The target was MliC, the membrane-bound inhibitor of c-type lysozyme from Roseibium aggregatum, or possibly one domain of it: MEKINPALRQLFAVLGLFVMVTNAAAQSLSMICENPGREYQVTYTLGNREIIVNPDTEQTRYRVLAVEEAEGKLIVAAQTPNGGPAVRVHFRPYRKMEYFVDGQVFQTDGCY

The starting binder was a nanobody (VHH): EVQLVESGGGLVQAGGSLRLSCVASGIDIGDYLSAWYRQPPGNERDWVATIYGTTITAADSVKGRFTVSRDNAKNTLYLQMNSLEPEDTATYYCWDNRRQIWGQGTLVTVSS

The two are predicted to dock like this:
Amino acid sequence: MEKINPALRQLFAVLGLFVMVTNAAAQSLSMICENPGREYQVTYTLGNREIIVNPDTEQTRYRVLAVEEAEGKLIVAAQTPNGGPAVRVHFRPYRKMEYFVDGQVFQTDGCY
Amino acid sequence: EVQLVESGGGLVQAGGSLRLSCVASGIDIGDYLSAWYRQPPGNERDWVATIYGTTITAADSVKGRFTVSRDNAKNTLYLQMNSLEPEDTATYYCWDNRRQIWGQGTLVTVSS
């Protein structure tokens, strides 16, 4: 067991999870989702509070409304800024992307 | 090769009307979710209206003025725009949820 001051503990966290501890607001999670037509990337940017689909190409952006993060769960509800299409994005325990219209899920894509 | 091709944009005076079309090829848009977005000059792409089956939703800024419809036999999505205002000036894009793809856009310019 090592005794470390706050700066060294930050460095230890940084050496293992460096970017996550010092730049937690800049952290992101990504997964690949699929539907019958294609695969697509879904990225959650914690600091910007956005869900971005295909961030490197033609993007679709959803602003995060709520995050459920409890024992083994990470589920993000997000919606386009003008009250448009909404998604519920599951990162844990199972990865999937749920699409909403009029408050109802109409499509669920598996992710990995 | 899957394509969405928008048409019907142009220059129109405030108070006027335009009808945009989006013809899909290589996919059947069927009863999957389709949407119109727009990108004003110098701004990000913004949601306009969505159709899924018989369910239609629209951004508050266009409700009562814009109507989305779909002709499945022609594999075509429409946007009827009435009572146009200068702030409706944008490149309009159709989007298909099944393939997560965009059209190339059609420019609408509303002069005062």

The site lay largely on target strands bearing Y40, V53, Y99, V101 and F106, with loops around them. In the starting model, binder L33 in CDR1 rested on target F106, and Y52 in CDR2 on target V101 and F106. CDR3 ran alongside target N35 to R38, forming backbone hydrogen bonds, while its N97 and Q100 both met target Y99. From the framework, W47 lay on the target's N82 to P85 stretch and W102 on target E58.

All structures here were modelled, and every outcome reflects a computed assessment of the interface rather than a measured affinity. Residues are numbered sequentially along each chain, without an antibody numbering scheme. Substitutions were always in the binder, and each variant was built on and compared with the reference, the best design up to that point.

## Variant 1: positions 52 and 99

Y52W in CDR2 with R99L in CDR3 was predicted to be tolerated, with little net change, and the starting design remained the reference. Tryptophan covered target V101 and F106 as tyrosine had. Leucine gave up the arginine's hydrogen bond to the backbone of target G37, but lay against G37 and R38 and kept the main-chain bond to R38. The arginine side chain therefore seemed dispensable, although the two substitutions could have offset each other.

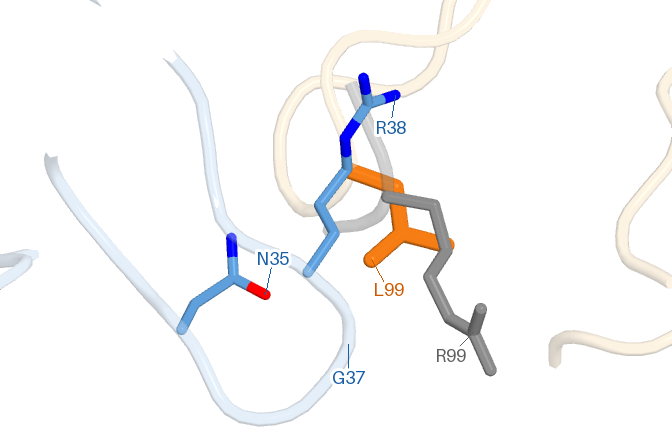
R99L beside target N35, G37 and R38, with the old side chain gray, the new one orange and target residues blue. Dashes in these pictures mark polar contacts in a single prediction; the description keeps to bonds found in a majority of the models.

## Variant 2: positions 50 and 52

The calculation disfavored T50A and Y52N, both in CDR2. The binder could no longer be placed reliably, so there were no new contacts to read. T50 had only grazed target P85, whereas Y52 had covered target V101 and F106. Putting a small amide over that hydrophobic pair was the likelier cost, though it was not tested alone.

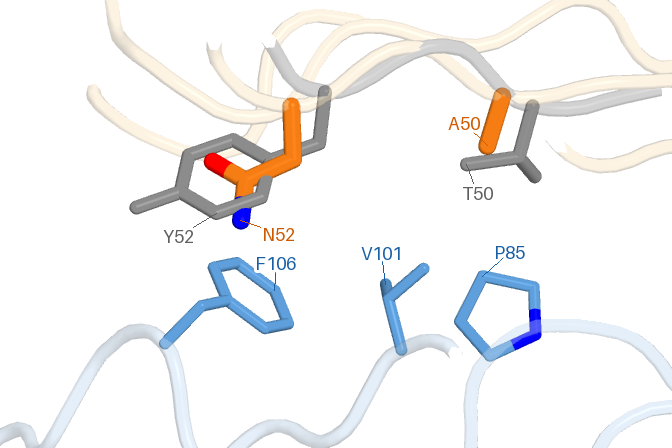
Y52N and T50A, with target P85, V101 and F106.

## Variant 3: positions 33 and 97

L33V in CDR1 together with N97D in CDR3 was predicted to be severely damaging. No trustworthy complex emerged. L33 had rested on target F106, which the shorter valine might not reach. N97 had lain against target Y99 and hydrogen-bonded to target Q107, and aspartate would bring a charge to that aromatic surface while removing a hydrogen-bond donor. Either could have been responsible.

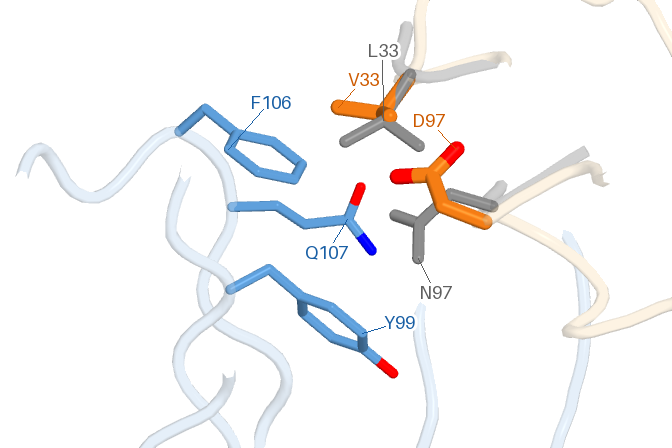
N97D and L33V, with target Y99, F106 and Q107.

## Variant 4: positions 53 and 99

G53R in CDR2 and R99G in CDR3 were strongly favored by the calculation, and both passed into a new reference. Position 53 had no persistent contact with the target as either residue. Glycine at 99 lost the arginine's interactions with target G37 and retained only the backbone hydrogen bond to target R38. The contacts did not explain so large a gain. Glycine may have let CDR3 settle more comfortably, but an indirect effect of R53 could not be excluded.

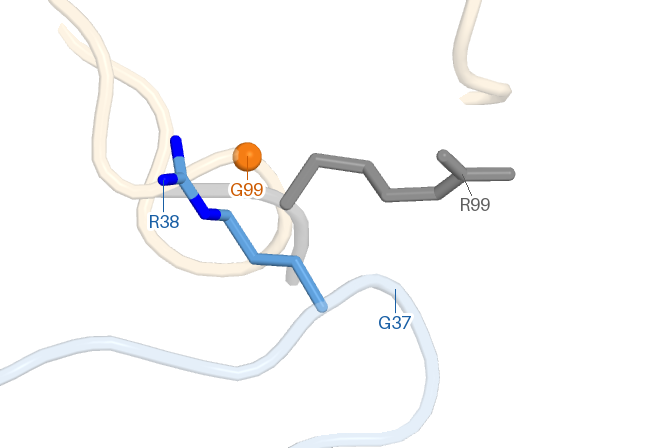
R99G beside target G37 and R38.

## Variant 5: positions 27 and 100

The variant combining I27T in CDR1 with Q100Y in CDR3 was superior by the score and became the reference. I27 had just brushed target G37, and threonine made no lasting contact. At 100, glutamine had lain against target R38 and Y40 and hydrogen-bonded to target Y99. Tyrosine kept that bond, added one to target Y62, and nestled among target Y40, V53, T60 and Y99.

A ring with a polar tip suits such a mixture of nonpolar surface and hydroxyl groups, making Q100Y the more plausible source of the gain. Elsewhere, binder Y32 reached target Q107 and W95 reached target T60, while W102 lost a hydrogen bond to T60.

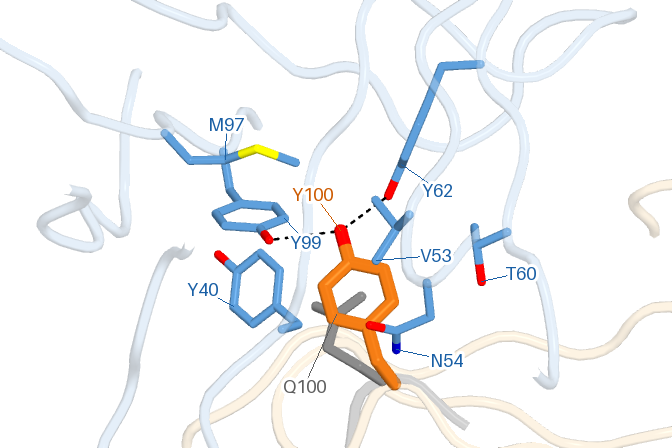
Q100Y among target Y40, V53, T60, Y62 and Y99.

## Variant 6: positions 32 and 101

Y32K in CDR1 and I101F in CDR3 gave a variant far inferior by the score. Its placement on the target was too uncertain to interpret. In the reference, Y32 had leaned on target Q107 and I101 had scarcely reached target E58. Those modest contacts offered little explanation, and an effect on the binder's own loops remained possible.

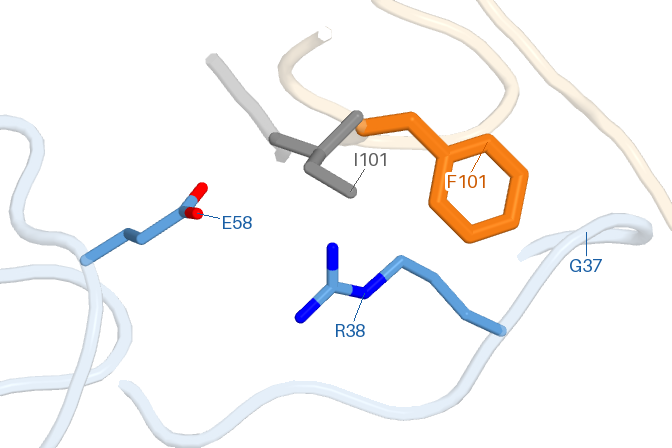
I101F near target G37, R38 and E58.

## Variant 7: positions 32 and 52

Pairing Y32K with Y52F in CDR2 was heavily disfavored by the calculation. Lysine left target Q107 and found no other steady partner. Phenylalanine stayed on target F106 but, lacking the tyrosine hydroxyl, no longer engaged V101, and binder R98 came away from target G37. Y32K had now appeared in two poor variants, which cast suspicion on it without clearing Y52F.

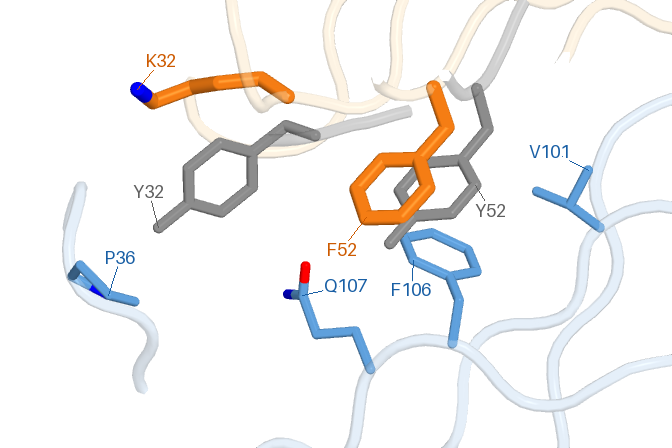
Y52F and Y32K, with target P36, V101, F106 and Q107.

## Variant 8: positions 32 and 101

Y32G with I101F was predicted to be highly damaging. Glycine abandoned target Q107, while the phenylalanine found target R38. Contacts also disappeared at a distance: binder L33 left target P85, T55 left V101, and W95 left T60. That spread suggested a shift in how the binder sat, which could have come from a more flexible CDR1 or from the extra bulk in CDR3.

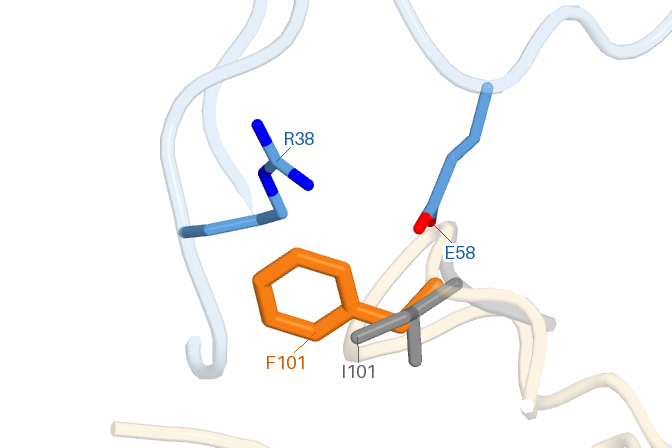
I101F with target R38 and E58.

## Variant 9: positions 100 and 101

The adjacent CDR3 substitutions Y100N and I101N were far inferior by the score. The model yielded no dependable arrangement of the two proteins. Asparagine was presumably too short and polar to replace a ring that had contacted target Y40, V53, T60 and Y99 and hydrogen-bonded to Y62 and Y99. I101 had been marginal at the interface, though its replacement may also have disturbed the loop.

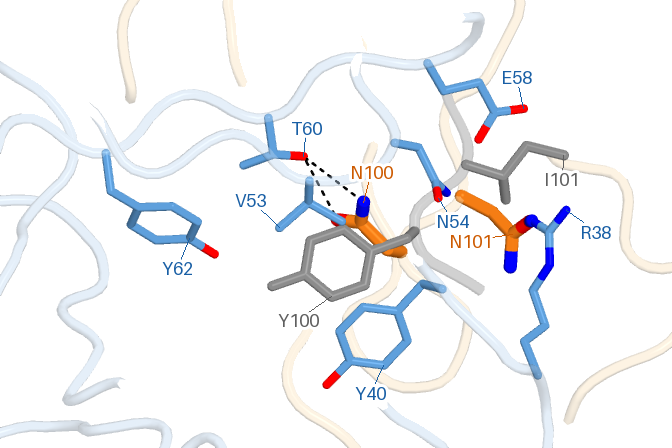
Y100N and I101N, with target R38, Y40, V53, E58, T60 and Y62.

## Variant 10: positions 57 and 97

T57L in CDR2 and N97Q in CDR3 were predicted to be advantageous, and the reference took on both. Leucine reached target D102, where threonine had made no regular contact. Glutamine gave up the hydrogen bonds that N97 had made to target N35 and Q107, but stayed on target Y99 and extended to F106. Binder Y32 also picked up target P36 and W102 regained its bond to target T60, while W47 lost some contact with target N82. Better surface fit may have outweighed the lost polar interactions, with neither substitution separable from the other.

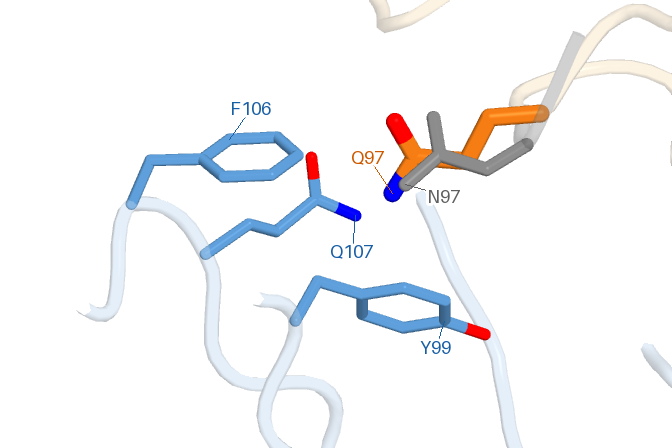
N97Q with target Y99, F106 and Q107.

## Variant 11: positions 57 and 100

The calculation strongly disfavored L57K combined with Y100Q. Lysine remained against target D102 and added a salt bridge. Glutamine still touched target Y40 and hydrogen-bonded to target Y99, and its backbone bonded to R38, but the tyrosine's contacts with V53, T60 and Y62 were gone. Binder Y32, L33 and W95 also lost contacts. An exposed salt bridge often yields little because water competes for both partners, and this one did not rescue the variant.

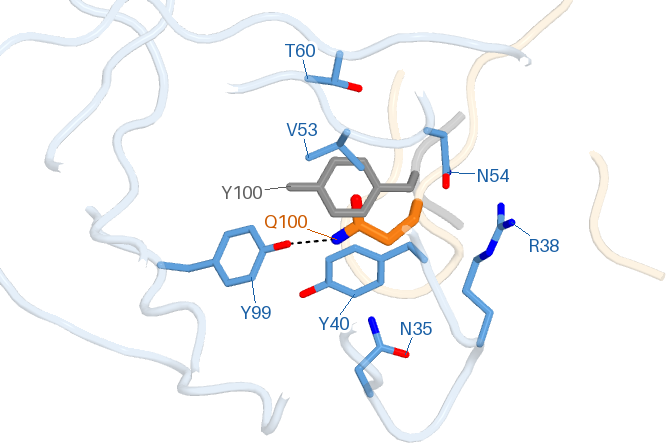
Y100Q with target R38, Y40, V53, T60 and Y99.

## Variant 12: positions 99 and 100

G99F and Y100Q, both in CDR3, were inferior by the score. Phenylalanine lay over target G37 and R38 and preserved the backbone bond to R38. This time glutamine hydrogen-bonded to both target Y62 and Y99, yet its packing was reduced to V53, and binder Y32, L33 and R98 each shed a contact. With the polar partners retained, the result suggested that the tyrosine ring itself mattered, although G99F could have shared the blame.

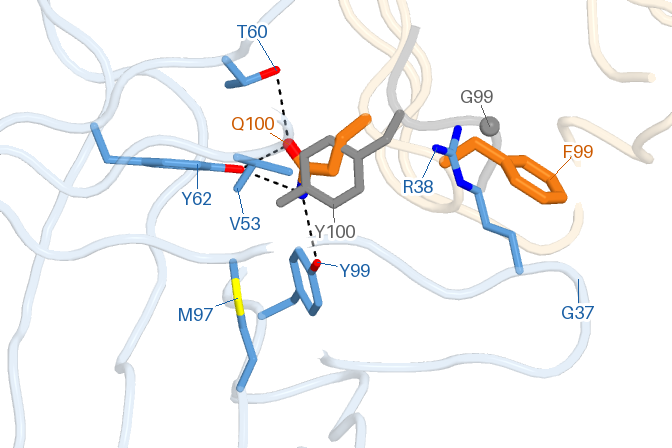
Y100Q and G99F, with target G37, R38, V53, Y62 and Y99.

## Variant 13: positions 33 and 98

L33F in CDR1 with R98K in CDR3 was predicted to be damaging. Lysine reproduced the arginine's backbone bond to target N35 and its contact with G37. Leucine had by now spanned target P85, V101 and F106, whereas phenylalanine missed V101. Binder Y37 also lost its hydrogen bond to target T80, and Q97 slipped off F106. The rigid ring was the more likely culprit, perhaps fitting this space less well than a branched chain.

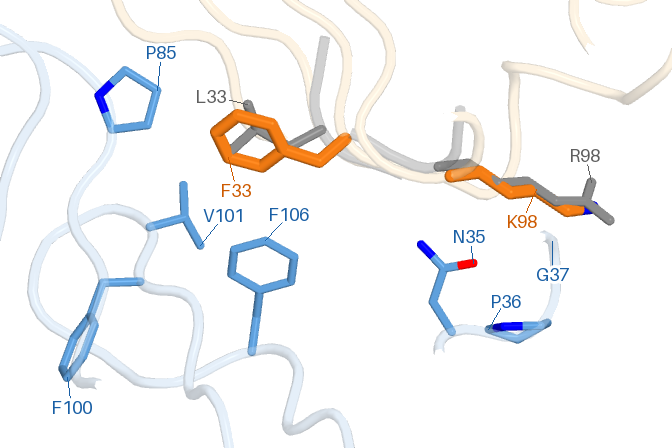
L33F and R98K, with target N35, G37, P85, V101 and F106.

## Variant 14: positions 32 and 34

The CDR1 substitutions Y32N and S34N were favored by the calculation and were carried into the next reference. Neither asparagine held a steady contact with the target, so the tyrosine's packing on target P36 and Q107 was simply lost. Binder W95 replaced L33 against target P85, while T55 drew back from target V101 and R98 from G37.

The contacts left the improvement unexplained, and a change in CDR1 conformation was only a guess. Still, a ring at 32 was evidently not essential, so its loss alone was an inadequate account of the earlier lysine and glycine variants.

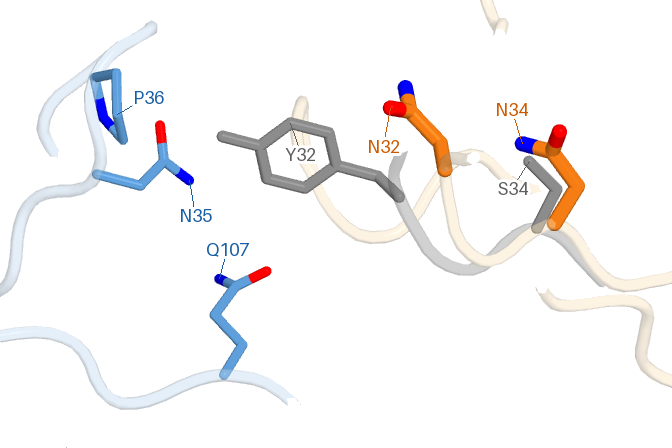
Y32N and S34N, with target N35, P36 and Q107.

## Variant 15: positions 52 and 100

Y52E in CDR2 plus Y100W in CDR3 was sharply disfavored by the calculation. No credible binding geometry was obtained. Glutamate would set a charge against hydrophobic target V101 and F106. Tryptophan would bring a wider ring, without a hydroxyl, to the place where Y100 had bonded to target Y62 and Y99. Both were plausible liabilities, and the variant could not distinguish them.

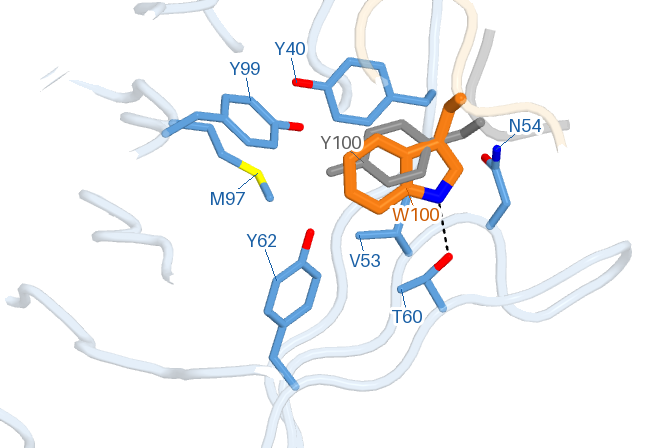
Y100W with target Y40, V53, T60, Y62 and Y99.

## Variant 16: positions 57 and 97

With L57Y in CDR2 and Q97T in CDR3, the design was markedly inferior by the score. Tyrosine kept the leucine's contact with target D102 and added V101. The short, branched threonine touched target F106 but left target Y99, which both asparagine and glutamine had contacted. Binder Y37 lost its bond to target T80, and W95 came off target T60 and P85. Either substitution might have tilted the binder enough to loosen these neighbors.

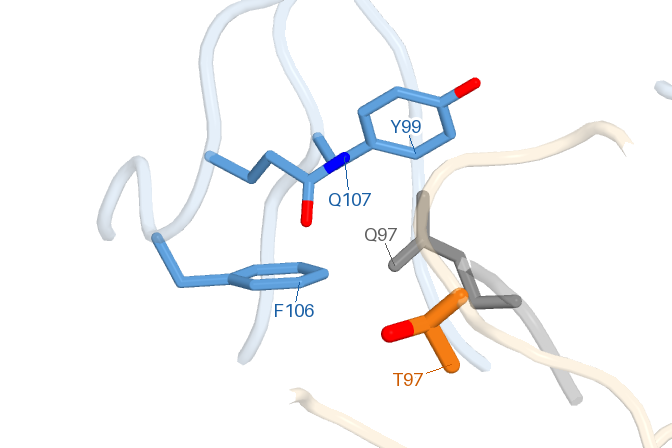
Q97T with target Y99, F106 and Q107.

## Variant 17: positions 99 and 100

G99Y with Y100Q was disfavored by the calculation. The binder's new tyrosine at 99 rested on target G37 and maintained the backbone bond to R38. Glutamine at 100 contacted target Y40, V53 and Y99 and kept the hydrogen bond to target Y99, but missed T60 and Y62. Binder W47 regained contact with target N82. Moving the ring one position along CDR3 apparently could not reproduce what it had done at 100.

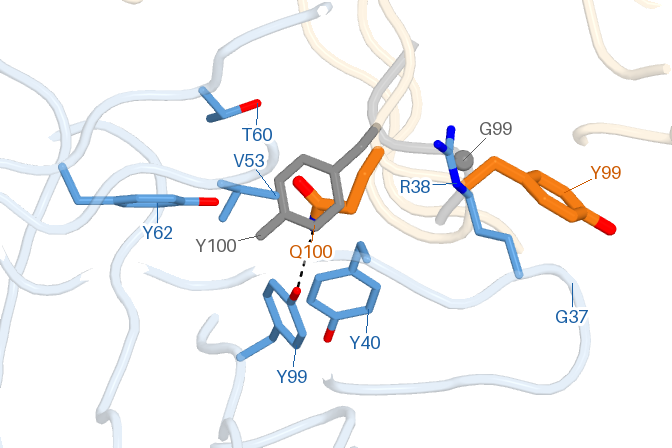
Y100Q and G99Y, with target G37, R38, Y40, V53, T60, Y62 and Y99.

## Variant 18: positions 55 and 99

T55V in CDR2 and G99D in CDR3 were predicted to be tolerated, with no clear gain, and the reference was unchanged. Valine settled against target V101, where threonine had only skimmed V101 and D102. Aspartate kept the backbone bond to target R38 and formed a salt bridge with it, and binder W47 added a main-chain bond to target P81. The cost of desolvating the charges, or of giving up glycine's flexibility, may have cancelled these additions.

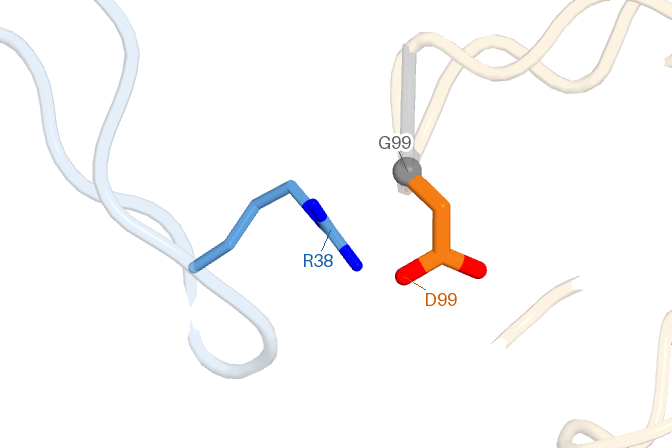
G99D with target R38.

## The final design

The best design overall was variant 14, carrying I27T, Y32N, S34N, G53R, T57L, N97Q, R99G and Q100Y. It was far superior to the starting design by the score, and its interface was modelled with confidence.

Its sequence was: EVQLVESGGGLVQAGGSLRLSCVASGTDIGDNLNAWYRQPPGNERDWVATIYRTTILAADSVKGRFTVSRDNAKNTLYLQMNSLEPEDTATYYCWDQRGYIWGQGTLVTVSS

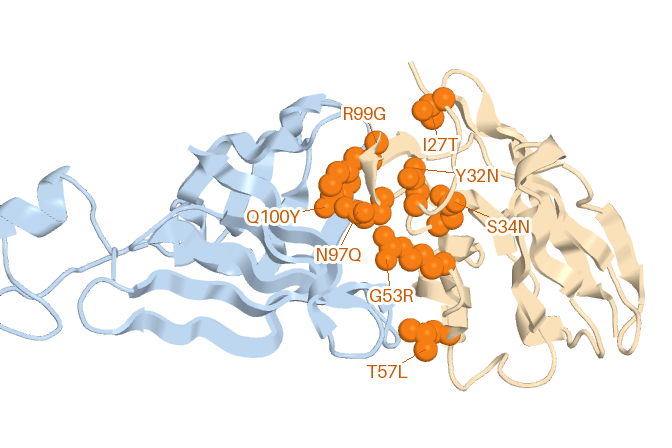
The final complex, with the target pale blue, the binder pale orange and the side chains that differ from the start shown as orange spheres.

## What the target wanted

The predictions favored tyrosine at binder position 100, with its ring among target Y40, V53, T60 and Y99 and hydrogen bonds to Y62 and Y99. Every variant that replaced it fared worse, though each carried another substitution. On the target's V101 and F106 patch, they favored leucine at 33 and tyrosine at 52, where tryptophan was also tolerated. Glutamine at 97 against target Y99 and leucine at 57 against target D102 were favored as a pair.

Binder positions 98 and 99 held target N35 and R38 through the main chain. That bond at 99 survived every side chain tried, and glycine sufficed. Around this core, unchanged binder residues completed the modelled interface: Y37 on target T80, E44 paired with R63, W47 along N82 to P85, W95 on T60 and P85, and W102 along E58 to T60.

As far as paired substitutions allowed a judgment, the predictions argued against asparagine or glutamate at 52, valine or phenylalanine at 33, aspartate or threonine at 97, and phenylalanine or asparagine at 101. At 32, asparagine accompanied by S34N was favored, while variants with lysine or glycine were not. New salt bridges to target R38 or D102 brought no net predicted benefit in the variants that formed them, and the calculation seemed to prefer close aromatic and aliphatic fit supported by backbone hydrogen bonds.